User: The target is a helix-turn-helix protein from Clostridium.

Target sequence: MSYLKTTFWNELVIDLKSIDMPTNPTTIADYLRYYRKLYNLSRRQLEVKANIPMNSIKSYEDKNIYPTREVSIKLAQFFNLKTKYFYDPFYESNLDLANILKEYRGSNTYVYVSKKVGVHSHTWRDWENGKYSIKRESYYKLKGLGVIP

Starting binder: LAEQAHRILATVVQASAEEAMREGADILIVLSRVILSDDPVLDILVTVIKDGRTRTRRIRRRLVQ

Predicted complex (target, then binder):
């Protein structure tokens, strides 16, 4: 990103037809590629300028690795965007989901809580017991219902 | 002043590029400068080129010291 001076114009030229951008970016990787290419930055230049670890951008863009909250804030600050463009709590969660679900259920049956959130009772039980990883869609469903904080 | 100008410029570039891409434009040109005086100003010229037709608009923003 260029710095401005008092006596001459700073020029940015963008060829809008050469940007390989999906029409509706929905993933963190999509947003990273879009904004990085918009500002004509290599992955390394972005890492240096945003003060994030070497080789991180390749991981986020290509390897289904997701930034921590701290890194997401640095990226958002650099691009002057909201942190949500680069941060998804689901992928960073170290929450003890089993314990959260047990505490929410309390003395209620699996059938009761499962009916309340619209899943099979075996699904809730398996989540509590750590048998299956919760999917992202279900995570946000439970978060929206106040089950997950 | 430089950090404030950077944030404003980044916002203008982002909004202009999104609008230009929605319109199917070919090229976006953004010229910017800071005019330092008792009343400093970020001076921005945004040019969009589509099918050989050029549109330019000027955006000026007072910088708060």

All structures and outcomes here are computed predictions, with nothing measured in a lab. How does the binder mutation Glu18Leu affect the favourability of binding?

Reply: Predicted favourability is about the same, so the starting design stays. Glu18, in the binder's helix, only grazes target Tyr34 and Tyr35. The leucine candidate has no reliable pose, so its contacts are unknown.

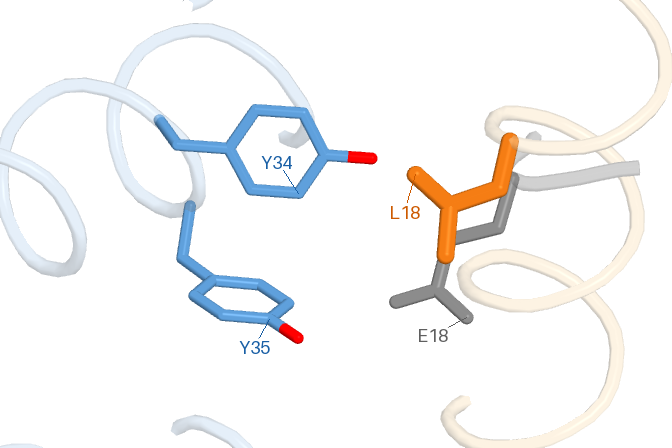
Glu18Leu, with the old side chain in gray, the new one in orange, and target Tyr34 and Tyr35 in blue. Each close-up shows one of several predicted models, with close polar atoms joined by dashes; the text follows the consensus of the predictions, so the two can differ.

User: Tell me what Ala2Gly does to affinity.

Reply: It leaves predicted affinity essentially unchanged. At this position near the start of the binder's helix, neither alanine nor glycine makes lasting contact with the target.

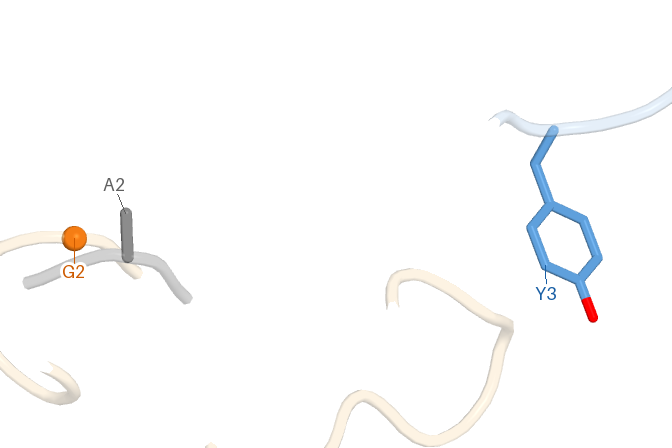
Ala2Gly with target Tyr3.

User: What's the binding verdict on Ala20Arg?

Reply: Unfavourable: weaker predicted binding. Ala20 in the binder's helix brushes target Leu16, while the arginine candidate cannot be placed with confidence. A long, charged side chain may fit poorly beside that hydrophobic residue.

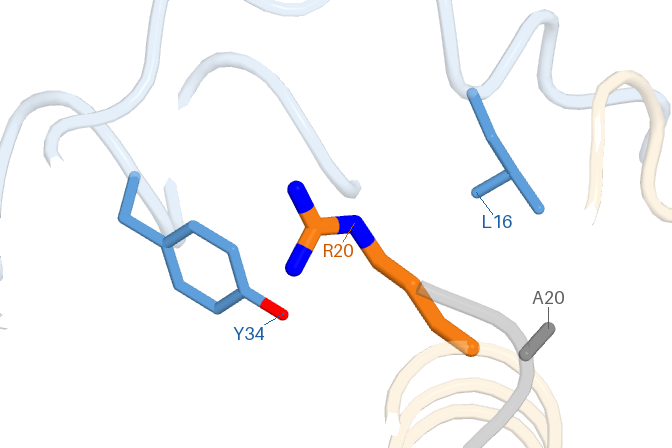
Ala20Arg laid onto the earlier pose, with target Leu16 and Tyr34.

User: Is the Leu28Pro candidate a stronger binder than the best design so far?

Reply: No, it is predicted to be weaker. Leu28, in the binder's first strand, lies against target Ile14 and Leu16 and shares a backbone hydrogen bond with that isoleucine. The new pose is uncertain, but proline lacks a backbone NH and probably disrupts the strand pairing.

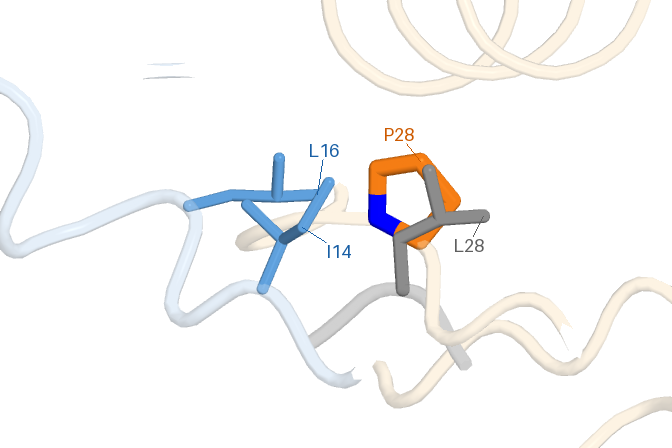
Leu28Pro laid onto the earlier pose, with target Ile14 and Leu16.

User: How does Gln14Leu affect the favourability of binding?

Reply: It is predicted to be largely unaffected. Gln14 in the binder's helix rests against target Tyr35. Leucine yields no dependable pose, and extra hydrophobicity alone appears to offer little here.

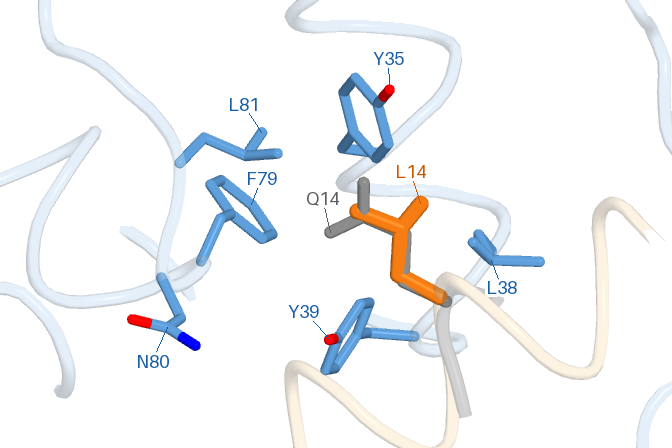
Gln14Leu with target Tyr35, Tyr39 and Leu81.

User: What does Arg58Tyr do to affinity?

Reply: Computed affinity stays about level. Arg58, in the binder's third strand, only skims target Trp9. The tyrosine candidate's placement is uncertain, so there is no evidence of new aromatic stacking.

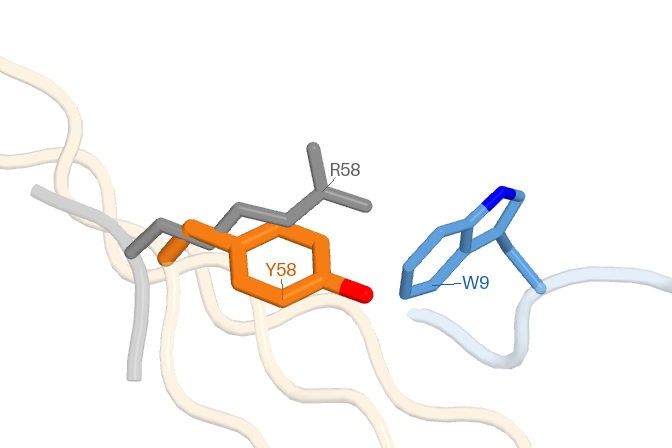
Arg58Tyr with target Trp9.

User: What's the verdict on Gln14His?

Reply: Favourable: much stronger predicted binding, making this the best design so far. Where glutamine meets only target Tyr35, histidine nestles against target Tyr35, Tyr39 and Leu81 and hydrogen bonds to Tyr39. Its flat, polar ring plausibly suits tyrosines by combining packing with hydrogen bonding.

Nearby, binder Ala10 gains contact with target Asn80, and binder Glu18 with target Met21. Hydrogen bonds from binder Ala10's backbone to target Tyr39 and from binder Thr11 to target Asn80 disappear.

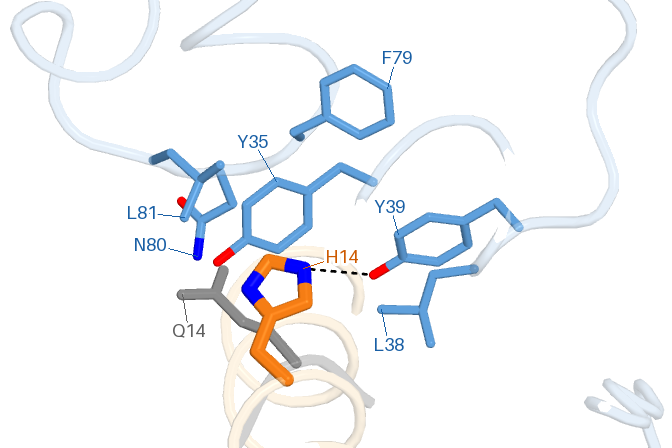
Gln14His with target Tyr35, Tyr39, Asn80 and Leu81.

User: Does adding Val34Pro give a stronger binder than the best design so far?

Reply: No, a far weaker one is predicted. The backbone of Val34, in the binder's first strand, hydrogen bonds to target Thr7. Proline gives no trustworthy pose, and its rigid ring may distort the strand.

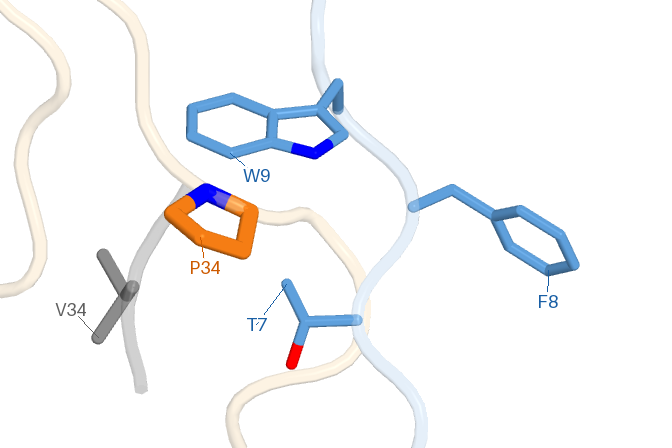
Val34Pro laid onto the earlier pose, with target Thr7, Phe8 and Trp9.

User: How does binding favourability respond to His14Asp?

Reply: It goes down sharply in the prediction. Binder His14 packs among target Tyr35, Tyr39 and Leu81, whereas the aspartate candidate has no reliable placement. Losing the ring and putting a charge in this largely hydrophobic patch are both likely costs.

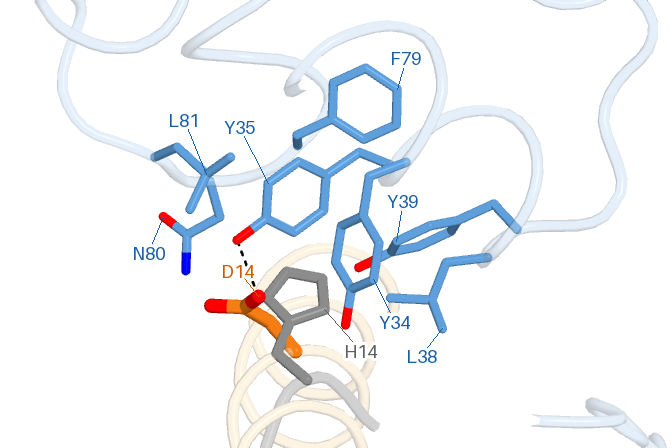
His14Asp with target Tyr35, Tyr39 and Leu81.

User: Tell me what Leu28Lys does to affinity.

Reply: It leaves modelled affinity about the same, so leucine stays. Lysine loses the packing against target Ile14 but keeps the backbone hydrogen bond to it, along with contact to target Leu16. Set beside the proline result, this suggests that strand pairing matters more here than the exact side chain.

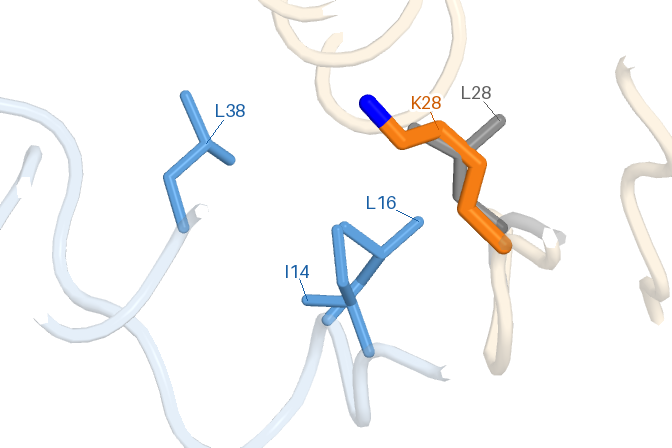
Leu28Lys with target Ile14, Leu16 and Leu38.

User: What's the binding verdict on Arg33Ile?

Reply: Indifferent: no real predicted change, and it is not kept. This first-strand position switches from target Trp9 to target Tyr3, and binder Leu31 and Leu45 also leave the tryptophan. Meanwhile, binder Thr11 hydrogen bonds to target Asn80, binder Val34 pairs backbones with target Leu4, and binder Ile35 meets target Met1. The gains and losses may cancel.

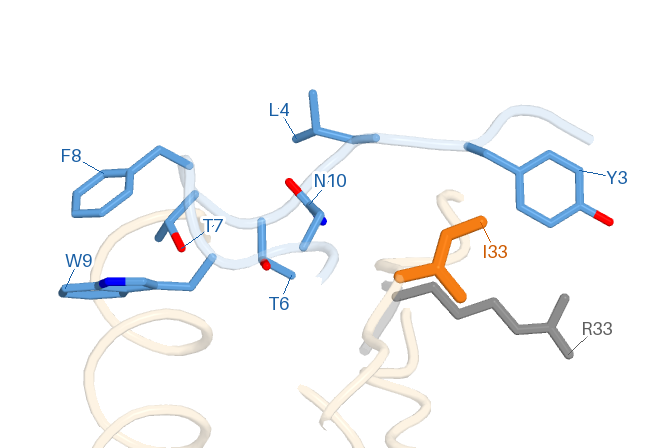
Arg33Ile with target Tyr3, Leu4 and Trp9.

User: Is the Gly24Trp candidate stronger than the best design so far?

Reply: No, it is expected to bind far more weakly. Binder Gly24, in the loop between helix and strand, hydrogen bonds through its backbone to target Lys17. The tryptophan candidate's pose is unresolved, but the turn may need a backbone shape that glycine adopts more easily.

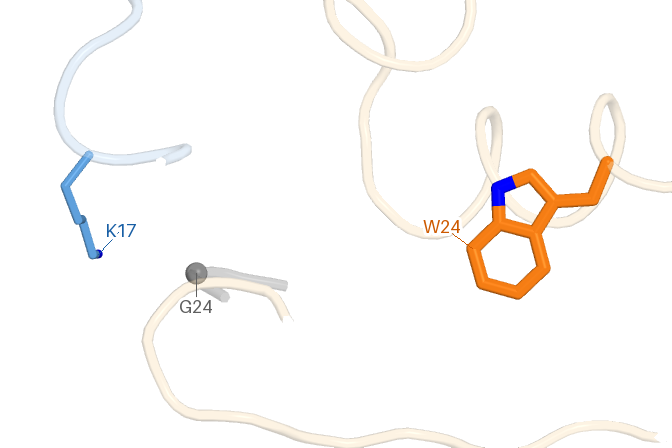
Gly24Trp laid onto the earlier pose, with target Lys17.

User: How is the favourability of binding affected by Arg22Tyr?

Reply: Predicted favourability drops steeply. Neither residue at this helix position steadily touches the target. Elsewhere, binder Glu18 and Met21 lose contact with target Met21, and binder Gly24 loses its bond to target Lys17. Binder His6, Asp26 and Ile35 gain packing against target Phe78, Lys17 and Thr6, respectively. The effect looks indirect, and the contacts do not reveal its cause.

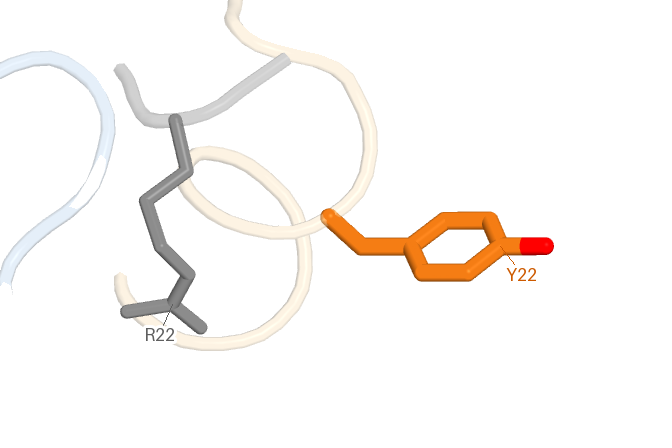
Arg22Tyr with the old binder laid onto the new pose and no target residue near enough to draw.

User: What does Glu18Leu do to affinity now that the binder carries His14?

Reply: It lowers predicted affinity greatly. Glutamate now lies against target Met21, while leucine merely grazes target Tyr34. Binder Ala10 also loses contact with target Asn80, and target Tyr39 loses both its packing with binder Val13 and its hydrogen bond with binder His14. A mutation that is neutral in the starting design can thus become costly, perhaps because there is now a closer fit to disturb.

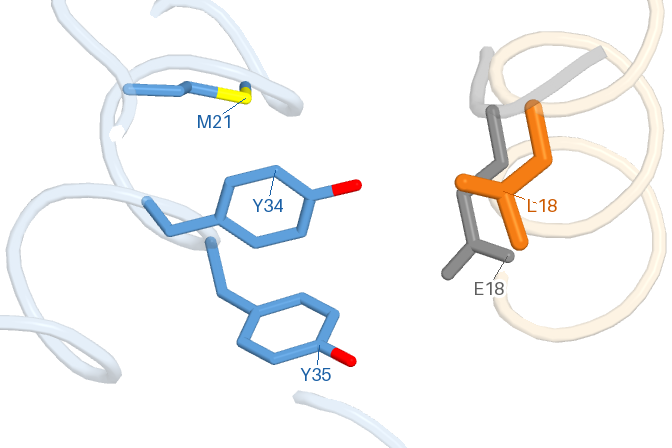
Glu18Leu with target Met21, Tyr34 and Tyr35.

User: What's the verdict on Ala10Ser?

Reply: Favourable: stronger predicted binding, so Ser10 joins His14 in the best design so far. Alanine at this helix position rests against target Asn80. Serine keeps that contact and adds a hydrogen bond to it, probably because a small hydroxyl group can reach this polar residue without crowding it.

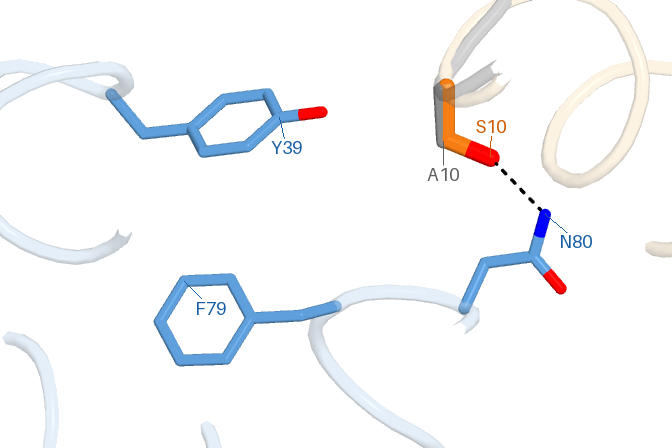
Ala10Ser with target Tyr39, Phe79 and Asn80.

User: How does Glu18Trp affect binding favourability?

Reply: It is computed to fall a long way. Glutamate's packing against target Met21 dwindles to a glancing touch with tryptophan, although binder Thr11 gains a hydrogen bond to target Asn80. Like leucine, this hydrophobic replacement seems unable to reproduce glutamate's fit.

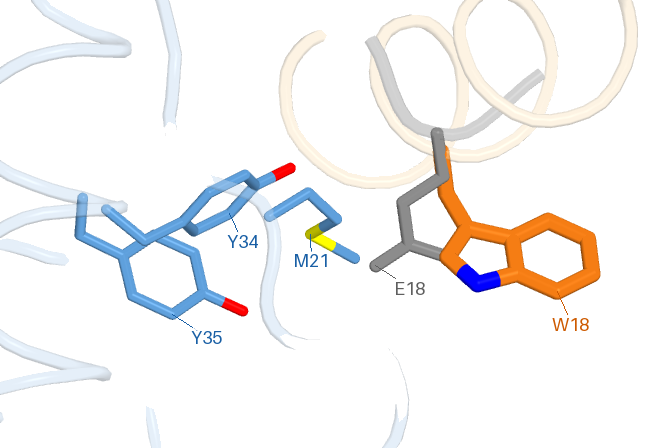
Glu18Trp with target Met21, Tyr34 and Tyr35.

User: Tell me what Leu31Arg does to affinity.

Reply: Predicted affinity hardly moves, so leucine stays. Both side chains at this first-strand position lie against target Trp9 and Glu11. Arginine adds a salt bridge to that glutamate, which binder Ile29 now touches too. The cost of stripping water from the charges may offset their attraction.

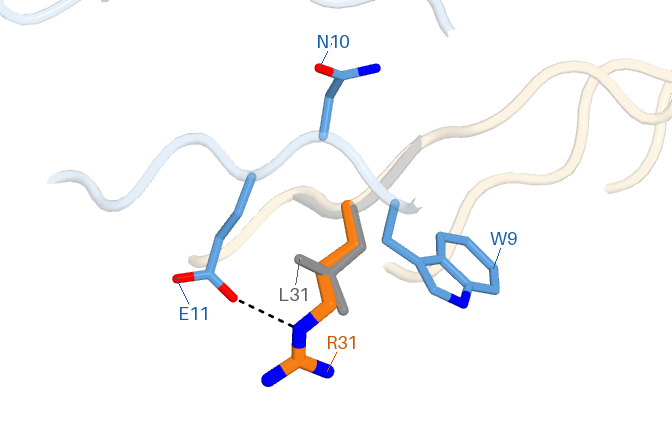
Leu31Arg with target Trp9, Asn10 and Glu11.

User: What's the binding verdict on His14Val?

Reply: Unfavourable: much weaker predicted binding. Valine still touches target Tyr35 and Tyr39, but lacks histidine's contact with target Leu81 and its hydrogen bonds to target Tyr39 and the Phe79 backbone. Binder Ser10 leaves target Asn80 to bond with target Tyr39, binder Thr11 bonds to that asparagine instead, and binder Val13 loses target Leu38. Valine seems too short and nonpolar to stand in for the ring.

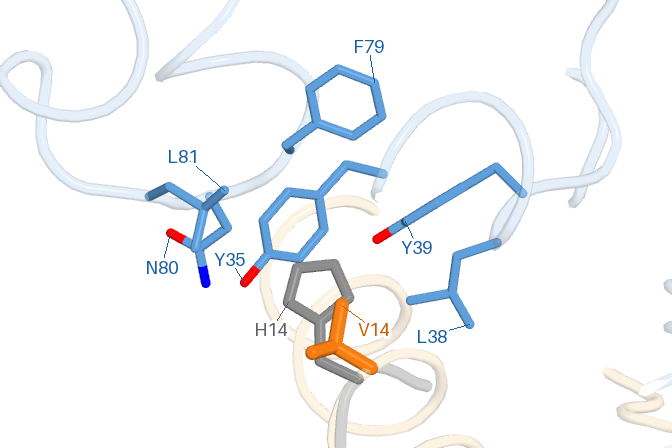
His14Val with target Tyr35, Tyr39, Phe79 and Leu81.

User: Is the Arg33Gln candidate a stronger binder than the best design so far?

Reply: No, it is predicted to be equivalent, and arginine stays. Glutamine leans on target Trp9 as arginine does. Together with the isoleucine result, this suggests that a positive charge is dispensable here.

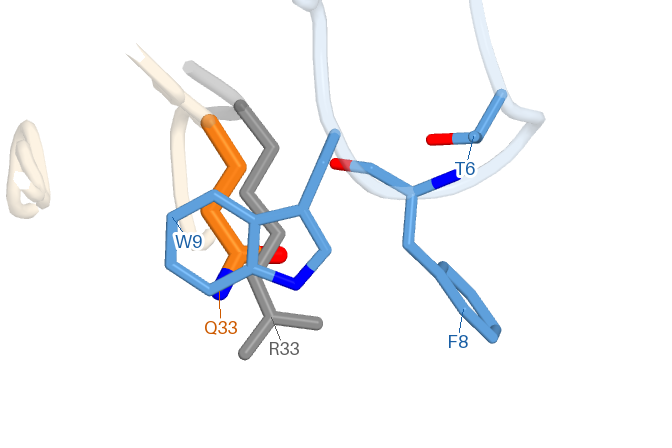
Arg33Gln with target Thr6, Phe8 and Trp9.

User: Which design is best overall, and what does this target want from a binder?

Reply: The best carries Gln14His and Ala10Ser. It has a confidently modelled interface and is predicted to bind far better than the start.

Final binder: LAEQAHRILSTVVHASAEEAMREGADILIVLSRVILSDDPVLDILVTVIKDGRTRTRRIRRRLVQ

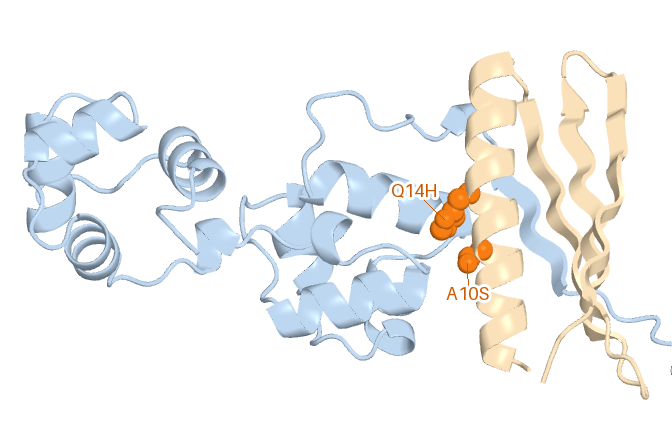
The final complex, with the target in pale blue, the binder in pale orange and the side chains changed by Ala10Ser and Gln14His as orange spheres.

The predictions favour a paired strand beside a closely fitted helix. Binder Asp26, Leu28, Val30 and Ser32 pair backbones with target Leu16, Ile14, Leu12 and Asn10, respectively. The strand's side chains have some latitude: lysine is tolerated at 28, arginine at 31, and isoleucine or glutamine at 33.

On the binder's helix, the predictions favour histidine at 14 for packing and hydrogen bonding around target Tyr39, a small hydroxyl side chain at 10 for target Asn80, and glutamate at 18 against target Met21. Binder Val13, Ala17 and Met21 supply hydrophobic packing, though no candidate tests alternatives.

In the binder, they argue against proline at 28 or 34, bulky replacements for Ala20 or Gly24, tyrosine at 22, aspartate or valine at 14, and, once His14 is present, leucine or tryptophan at 18.